The target was a ChbG/HpnK family deacetylase from Pseudomonadota.

Target sequence: MKLIICADDFAQSPSIDAAIVRLIENNRLTAASCMVNSPHWASSAKLLTSDIRDKAHIGLHLDFTLFGYRYPHGILTLLSLLRCLPKASIQNSIEHQLNQFEVALGTQPDYVDGHQHVHQLPQIRQVLLAVLKQRYHHQLPWIRIAKPNDESGIKGRIIKMLGASALEREAKQLGFKCSNVLLGVYNFSGDVQDYKKRLIDWATQAKHSVGTSVLMCHPAVAAAEGYINDPIYPARVNEFSVLNSDAFATIFNDVKIVREP

Starting minibinder sequence: MEELKEQVREEIERLENSGDLSSKSTRNFIAFLKSTLRSLERLETDDEDEIAALTYVITQIIDGFRKTGVFTYESFSEAFKSHGGDKIYFY

The predicted pose of the binder on its target:
């Protein structure tokens, strides 16, 4: 009955950052993961004050598809499954992202996940876990497992089959703590009432789950420039509206919201 | 896995017989599929999740090319830089 509510994509834009900070300040989120290759990272990192970090775990949102060393997601996925990714380049990118995180925040990540769940893919997951073990053997970050349940439909099954079980098994074997079920999977359609209904369903699923579930969200405040090159931006605004609303306490009254597995 | 390899072989044959071979994008995509097939022939996996994932991704790539006609490189390594869009957002 434990739930982590996690916002993805911190540092992608100022409107995303503003939403995440406000939600943490209002005790609605307990985790946020950062895209450190973003051109906004240096300024975004300043928003993660000690007060924010007292309320939420701050993770690395490992990125190979949006900034920096980037691939179209389908090509990345295909090459990883075929074991055709350039391993040294993958390692250099992971090391660079961890360095950028530490330089800006002064500490290691509390946890690691991946933009578009890339941290679960073959080759990438093995390199990631090896790098994390070498760097942080004294205190391992926890690993978010993107393991949607059957209620998440076809999209959830695709995410799960792209390496969730293998990442969980390999991470636990190396001593990492892992999250359990991933909630928050949907097609980014609908209005605020539709998102509220989804949150009620996900809160019910978390109540009946074993281990620590993660509910991912992708909030942003409304801003005109946010709609440029962000295909899910309208959904982000809906998510912020509902998560910041008075309904939150009623929706999540039967789950224990925690920061870590 | 043998069904997936056959699917790729059939698409290569379809493009070679019916595609616009004067288009550099079509020729590049055929080369990409041939390289993918060679990689599949070398891959030793019986993991059902991986085979399902490969089938899904390869089908999405084929469908994307059928919809857009855009593929801007001549080899497997060039696929990293340009590829058709995916309508499903994996956030």
């Amino acid at each position: 009955m434990k739930l982590i509510i996690c916002a993805d994509d911190f540092a992608q834009s100022p409107s995303i950052d503003a939403a995440i900070v406000r939600l943490i300040e209002n005790n609605r989120l307990t985790a946020a993961s950062c895209m450190v290759n973003s051109p906004h990272w240096a300024s975004s990192a300043k928003l993660l004050t000690s007060d924010i970090r007292d309320k939420a775990h701050i993770g690395l949102h490992l990125d190979f598809t949006l900034f920096g060393y980037r691939y179209p997601h389908g090509i990345l996925t295909l090459l990883s499954l075929l074991r055709c990714l350039p391993k040294a380049s993958i390692q250099n990118s992971i090391e660079h992202q961890l360095n950028q995180f530490e330089v800006a925040l002064g500490t290691q990540p509390d946890y690691v996940d991946g933009h578009q769940h890339v941290h679960q893919l073959p080759q990438i997951r093995q390199v990631l876990l090896a790098v994390l073990k070498q760097r942080y053997h004294h205190q391992l970050p926890w690993i978010r497992i993107a393991k949607p349940n059957d209620e998440s439909g076809i999209k959830g099954r695709i995410i799960k089959m792209l390496g969730a079980s293998a990442l969980e098994r390999e991470a636990k074997q190396l001593g990492f703590k892992c999250s359990n079920v991933l909630l928050g999977v949907y097609n980014f359609s609908g209005d605020v009432q539709d998102y509220k209904k989804r949150l009620i369903d996900w809160a019910t699923q978390a109540k009946h789950s074993v281990g620590t579930s993660v509910l991912m969200c992708h909030p942003a405040v409304a801003a005109a420039e946010g709609y440029i090159n962000d295909p899910i931006y309208p959904a982000r605004v809906n998510e912020f509206s509902v998560l910041n609303s008075d309904a939150f306490a009623t929706i999540f009254n039967d789950v224990k919201i925690v920061r870590e597995p | 896995m043998e069904e997936l390899k056959e699917q790729v072989r059939e698409e290569i044959e379809r493009l070679e017989n019916s595609g616009d071979l004067s288009s550099k994008s079509t020729r590049n995509f055929i080369a990409f599929l041939k390289s993918t097939l060679r990689s599949l022939e070398r891959l030793e996996t019986d993991d059902e999740d991986e085979i399902a994932a490969l089938t899904y991704v390869i089908t999405q790539i084929i469908d994307g090319f059928r919809k857009t006609g855009v593929f801007t490189y001549e080899s497997f390594s060039e696929a990293f830089k340009s590829h058709g869009g995916d309508k499903i957002y994996f956030y």

All structures and binding outcomes here were computed, and none was checked by experiment.

## Round 1: position 54

The starting design served as the first template, the running best against which each replacement was compared. In it, p.Leu54Tyr changed a helix 3 leucine that rested against target Leu81 and Leu82. This was predicted to impair binding severely, and the leucine was kept. The variant could not be placed reliably on the target, perhaps because the ring was too bulky for the site.

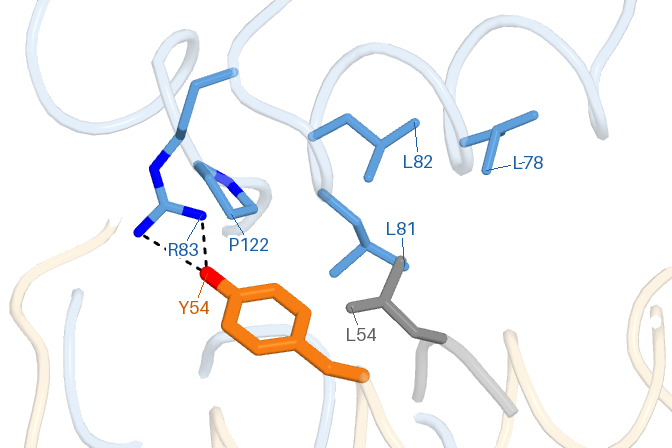
Close-up of p.Leu54Tyr, with the old side chain in gray, the new one in orange and target residues, including Leu78, Leu81, Leu82 and Arg83, in blue. Each close-up shows one of several predicted models, with close polar atoms joined by dashes; the text goes by what most predictions agree on, which may be fewer bonds.

## Round 2: position 53

The replacement p.Ala53Val enlarged a helix 3 residue that touched target Leu81, Met161 and Leu162. Affinity was expected to stay about level, so the template stood. Valine reached the same partners, but the binder shifted and lost contacts with target Ile158, Lys155 and Phe188, apparently at little net cost.

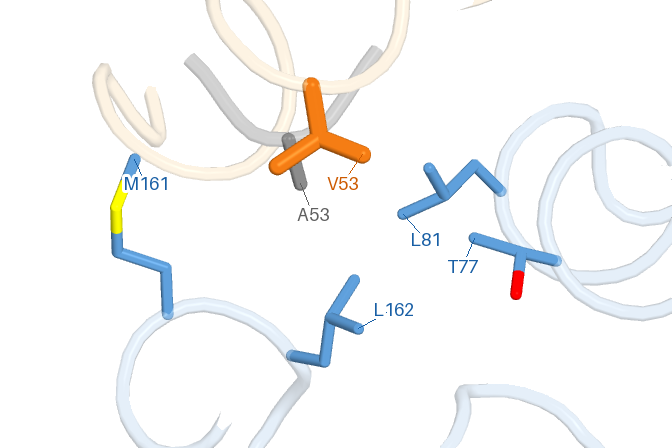
Close-up of p.Ala53Val with target Thr77, Leu81, Met161 and Leu162.

## Round 3: position 79

In helix 4, p.Ala79Phe replaced an alanine with no consistent target contact. Predicted binding hardly changed, and the replacement was set aside. Phenylalanine found no lasting partner either, which probably explained the lack of effect.

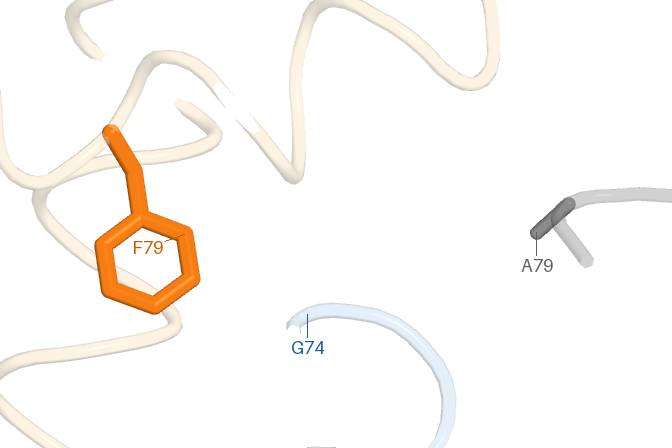
View of p.Ala79Phe with target Gly74, the old binder overlaid on the new pose.

## Round 4: position 88

Ile88, in the binder's C-terminal loop, leaned on target Lys155 before p.Ile88Leu. The variant was expected to have similar affinity and was not adopted. Leucine only grazed target His73, Gln116 and Ile158, while binder Tyr89 lost its packing against target Phe188, Pro231 and Ile232. The contacts did not explain why these losses were tolerated.

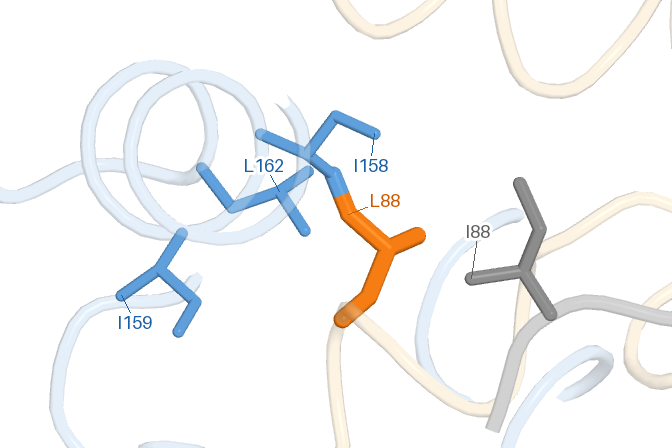
View of p.Ile88Leu with target Ile158, Ile159 and Leu162, the old binder overlaid on the new pose.

## Round 5: position 61

The replacement p.Ile61Met altered a helix 3 residue in slight contact with target Leu78. It was predicted to improve binding and became part of the template. Methionine also just brushed that leucine, but contacts appeared elsewhere: binder Phe80 met target Thr77, binder His83 met target Ile154, and binder Tyr91 made a backbone hydrogen bond to target Lys155. Binder Phe90 lost touch with target Ile159. The flexible, unbranched side chain may have let helix 4 and the following loop settle more favorably.

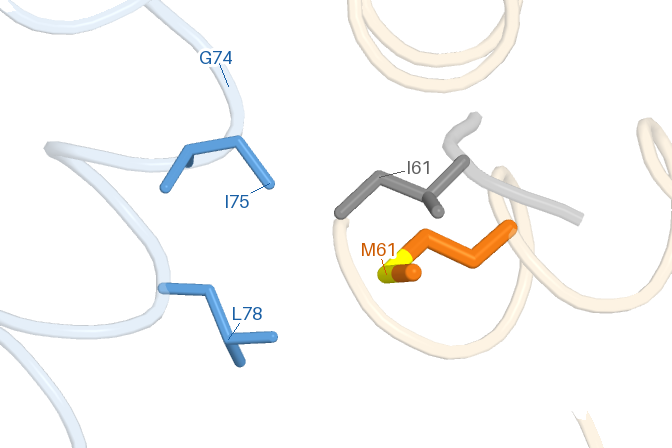
Close-up of p.Ile61Met with target Gly74, Ile75 and Leu78.

## Round 6: position 89

Before p.Tyr89Gln, this loop tyrosine lay against target Phe188, Pro231 and Ile232 and made a backbone hydrogen bond to target Lys155. No appreciable change in binding was predicted, and tyrosine stayed. Glutamine had no stable partner, and the binder moved, its Phe76 trading target Ile75 and Leu78 for Leu79, Leu82 and Cys84. That alternative packing may have offset the loss of the ring.

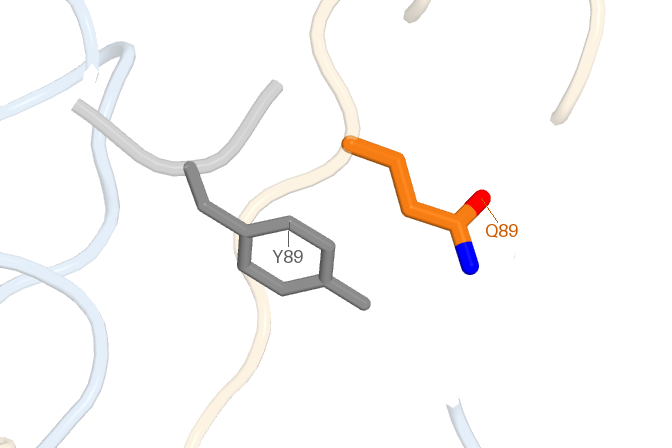
View of p.Tyr89Gln, the old binder overlaid on the new pose, with no target residue near enough to draw.

## Round 7: position 91

The replacement p.Tyr91Phe removed the hydroxyl from the binder's terminal residue, which touched target His115, Gln116, Phe188, His218 and Ile232 and had a backbone hydrogen bond to Lys155. Expected affinity was much the same, leaving the template unchanged. In a shifted pose, phenylalanine lay against target His73, Gln116, His117, Lys155, Ile159 and Leu162, and binder Phe76 changed partners as in round 6. The less polar ring seemed to have found a comparable site.

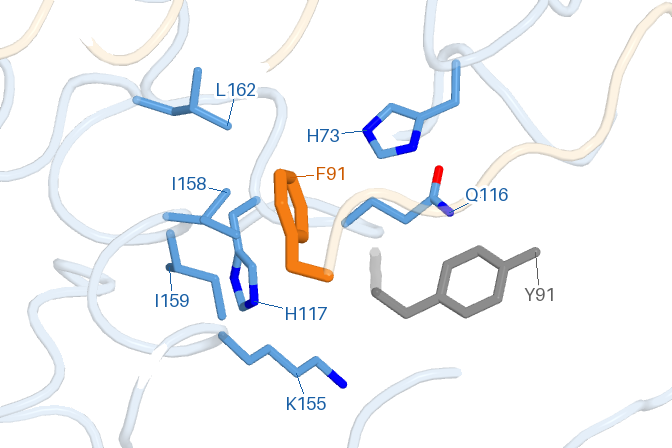
View of p.Tyr91Phe with target residues including His73, Gln116, His117 and Ile159, the old binder overlaid on the new pose.

## Round 8: position 86

With p.Asp86Glu, a loop residue that had no persistent target contact was lengthened by a methylene. The change was expected to enhance affinity, and it joined Met61 in the template. Glutamate kept the negative charge and likewise had no regular partner, so the contacts offered no explanation.

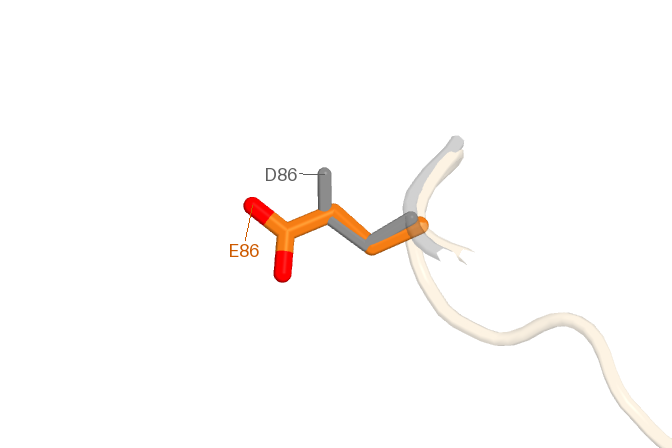
Close-up of p.Asp86Glu, with no target residue near enough to draw.

## Round 9: position 52

In helix 3, p.Ala52Ile replaced an alanine that only skimmed target Met161. Binding was predicted to be essentially unaffected, and alanine was retained. Isoleucine packed more fully against the methionine, and binder Ser77 reached target Pro72. However, binder Leu43 and Phe76 lost target Arg83 and Gly74, respectively, so gains and losses may have cancelled.

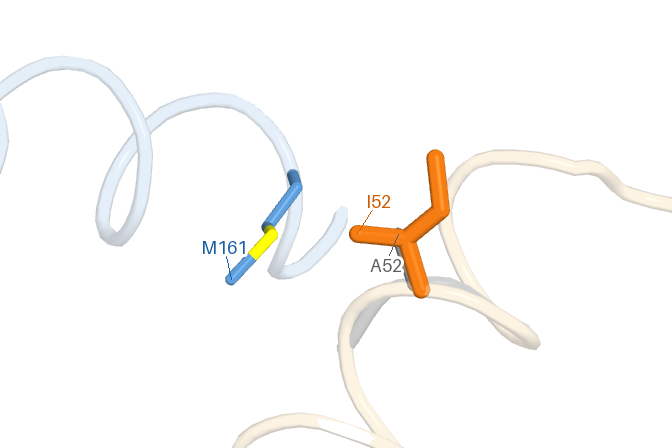
Close-up of p.Ala52Ile with target Met161.

## Round 10: position 76

The replacement p.Phe76Leu removed a helix 4 ring that covered target Gly74, Ile75 and Leu78. This was predicted to improve binding, and Leu76 was carried forward. Leucine itself touched only target Ile75, but binder Met61 now packed against target Gly74, while binder Ser77 met target Pro72 and hydrogen-bonded to the backbone of His73. The smaller side chain probably let its neighbors approach the start of this target helix.

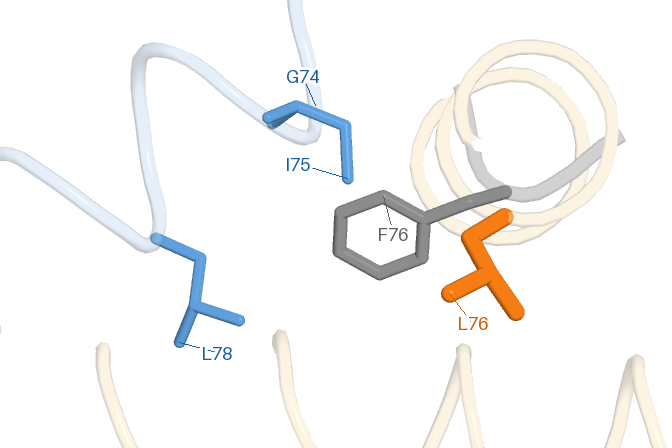
Close-up of p.Phe76Leu with target Gly74, Ile75 and Leu78.

## Round 11: position 40

Binder Leu40, in helix 2, sat against target Leu82 before p.Leu40Lys. The replacement was expected to reduce affinity sharply and was dropped. Lysine made no sustained contact, and binder Leu43, Ile58 and Met61 lost target Arg83, Leu78 and Gly74, respectively. A charged group was probably a poor match for this nonpolar surface, loosening the surrounding packing too.

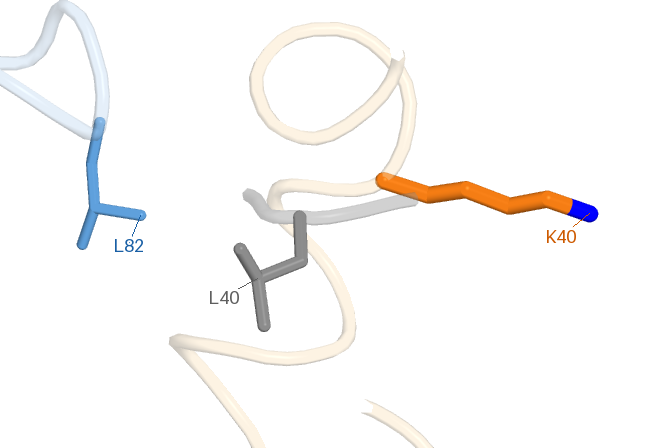
Close-up of p.Leu40Lys with target Leu82.

## Round 12: position 56

The replacement p.Tyr56Phe altered a helix 3 ring lying on target Ile158 and Met161. Predicted binding held about steady, and the template kept tyrosine. Phenylalanine retained target Ile158 but not Met161, suggesting that neither the hydroxyl nor that methionine contact was essential.

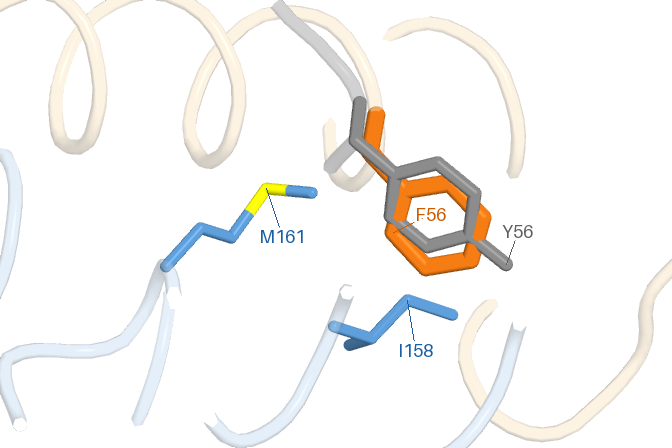
Close-up of p.Tyr56Phe with target Ile158 and Met161.

## Round 13: position 54

Here p.Leu54Tyr was made on the template carrying Met61, Leu76 and Glu86, where binder Leu54 still touched target Leu81 and Leu82. As in round 1, it was predicted to impair binding greatly and was discarded. Tyrosine kept those partners and added hydrogen bonds to target Arg83 and the Leu81 backbone. Yet binder Glu50 lost its salt bridge to target Arg125, and binder Leu43 and Ala53 parted from target Arg83 and Leu162, respectively. Crowding by the ring likely outweighed the new bonds.

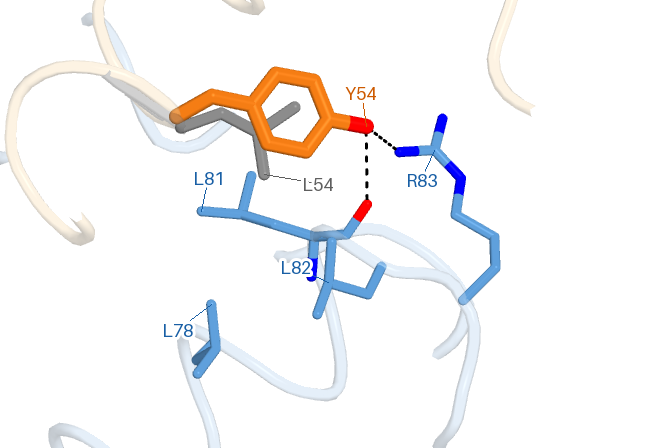
Close-up of p.Leu54Tyr with target Leu78, Leu81, Leu82 and Arg83.

## Round 14: position 89

The replacement p.Tyr89Leu changed the loop residue that packed against target Phe188, Pro231 and Ile232 and made backbone hydrogen bonds to Lys155 and Asn187. A large reduction in affinity was expected, so tyrosine remained. Leucine merely grazed target Lys155, and the losses spread: binder Ala53 and Tyr56 left target Met161, and binder Ser77 left target Pro72. The branched side chain apparently could not hold the loop in place, and the repacking seen with glutamine on an earlier template did not appear.

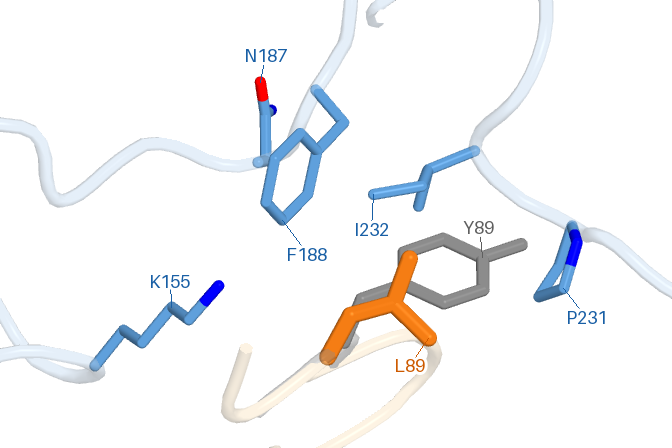
Close-up of p.Tyr89Leu with target Lys155, Asn187, Phe188, Pro231 and Ile232.

## Round 15: position 53

With p.Ala53Gly, the binder gave up the methyl group touching target Leu81, Met161 and Leu162. Little change in affinity was expected, and the template stood. Glycine made only faint contact with those residues, while binder Glu50 gained packing against target Leu81. Together with valine, this suggested some latitude among small residues.

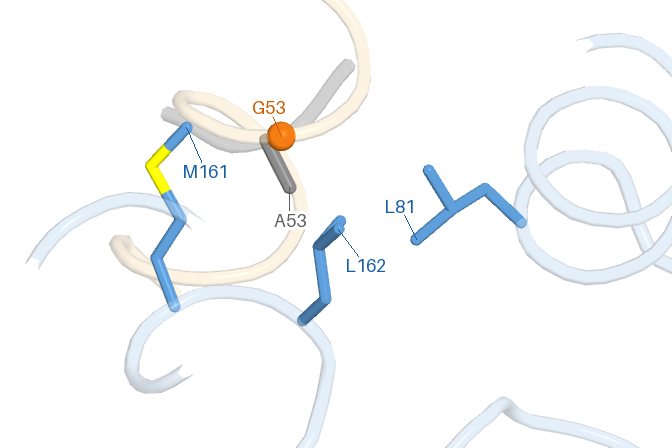
Close-up of p.Ala53Gly with target Leu81, Met161 and Leu162.

## Round 16: position 91

The replacement p.Tyr91Arg exchanged the terminal ring, which contacted target His115, Gln116, Phe188, His218 and Ile232, for a cationic side chain. It was predicted to leave binding about the same and was not kept. Arginine preserved this packing, except with Gln116, along with the backbone hydrogen bond to target Lys155. It gained a salt bridge to target Asp9, but repulsion from nearby target Arg236 may have cancelled the benefit.

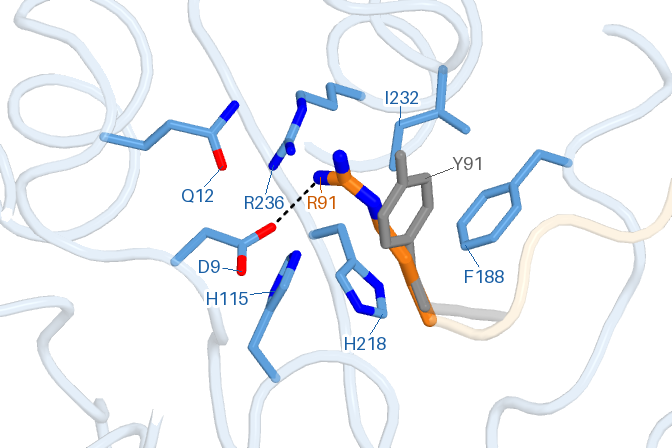
Close-up of p.Tyr91Arg with target residues including Asp9, His115, Phe188, His218, Ile232 and Arg236.

## Round 17: position 89

In p.Tyr89Arg, arginine replaced the ring resting on target Phe188, Pro231 and Ile232. This was predicted to impair binding, though less than leucine had, and tyrosine was retained. Arginine kept target Phe188, Ile232 and the backbone bond to Lys155, but lost Pro231 and the bond to Asn187. Binder Lys87 also lost its bond to target Asn187, and the backbone bond of binder Tyr91 switched from target Lys155 to His117. The long side chain seemed to imitate the ring only in part.

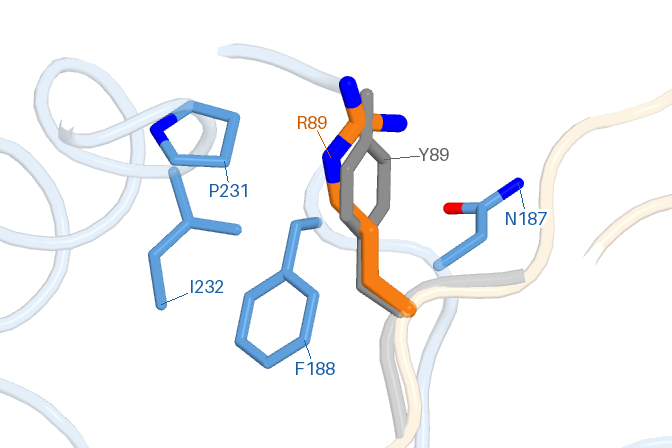
Close-up of p.Tyr89Arg with target Asn187, Phe188, Pro231 and Ile232.

## The resulting design

The best design in the series combined p.Ile61Met, p.Phe76Leu and p.Asp86Glu. Together they were expected to enhance affinity greatly over the start, and the interface was modelled with confidence.

Final sequence: MEELKEQVREEIERLENSGDLSSKSTRNFIAFLKSTLRSLERLETDDEDEIAALTYVITQMIDGFRKTGVFTYESLSEAFKSHGGEKIYFY

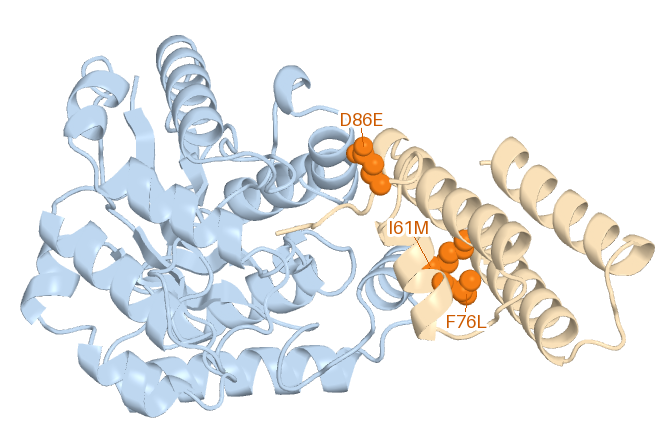
The whole final complex, with the target in pale blue, the binder in pale orange and the side chains that differ from the start as orange spheres.

## What the predictions favored

The predictions favored a nonpolar binder face against target Leu78, Leu81 and Leu82, supplied largely by binder Phe32, Leu40, Leu54, Val57 and Ile58. Leucine suited binder positions 40 and 54, where a charged lysine and a bulky tyrosine, respectively, were the choices to avoid. Beside this patch, binder Glu50 paired with target Arg83 and Arg125. Near target Ile158 and Met161 there was more freedom: binder position 53 accepted glycine, alanine or valine, and position 56 tyrosine or phenylalanine.

Against target Pro72 to Leu78, the models preferred a flexible methionine at binder position 61 and leucine over phenylalanine at 76, probably because they let binder Ser77 and Phe80 reach the surface. Glutamate was preferred to aspartate at binder position 86 for no visible reason.

In the binder's C-terminal loop, the predictions favored keeping tyrosine at 89, with its ring on target Phe188, Pro231 and Ile232 and backbone bonds to target Lys155 and Asn187. Leucine and arginine were unfavorable there, and glutamine broke even only in a shifted pose. Binder position 91 accepted each large side chain tried, although an added salt bridge beside a like charge brought no predicted gain.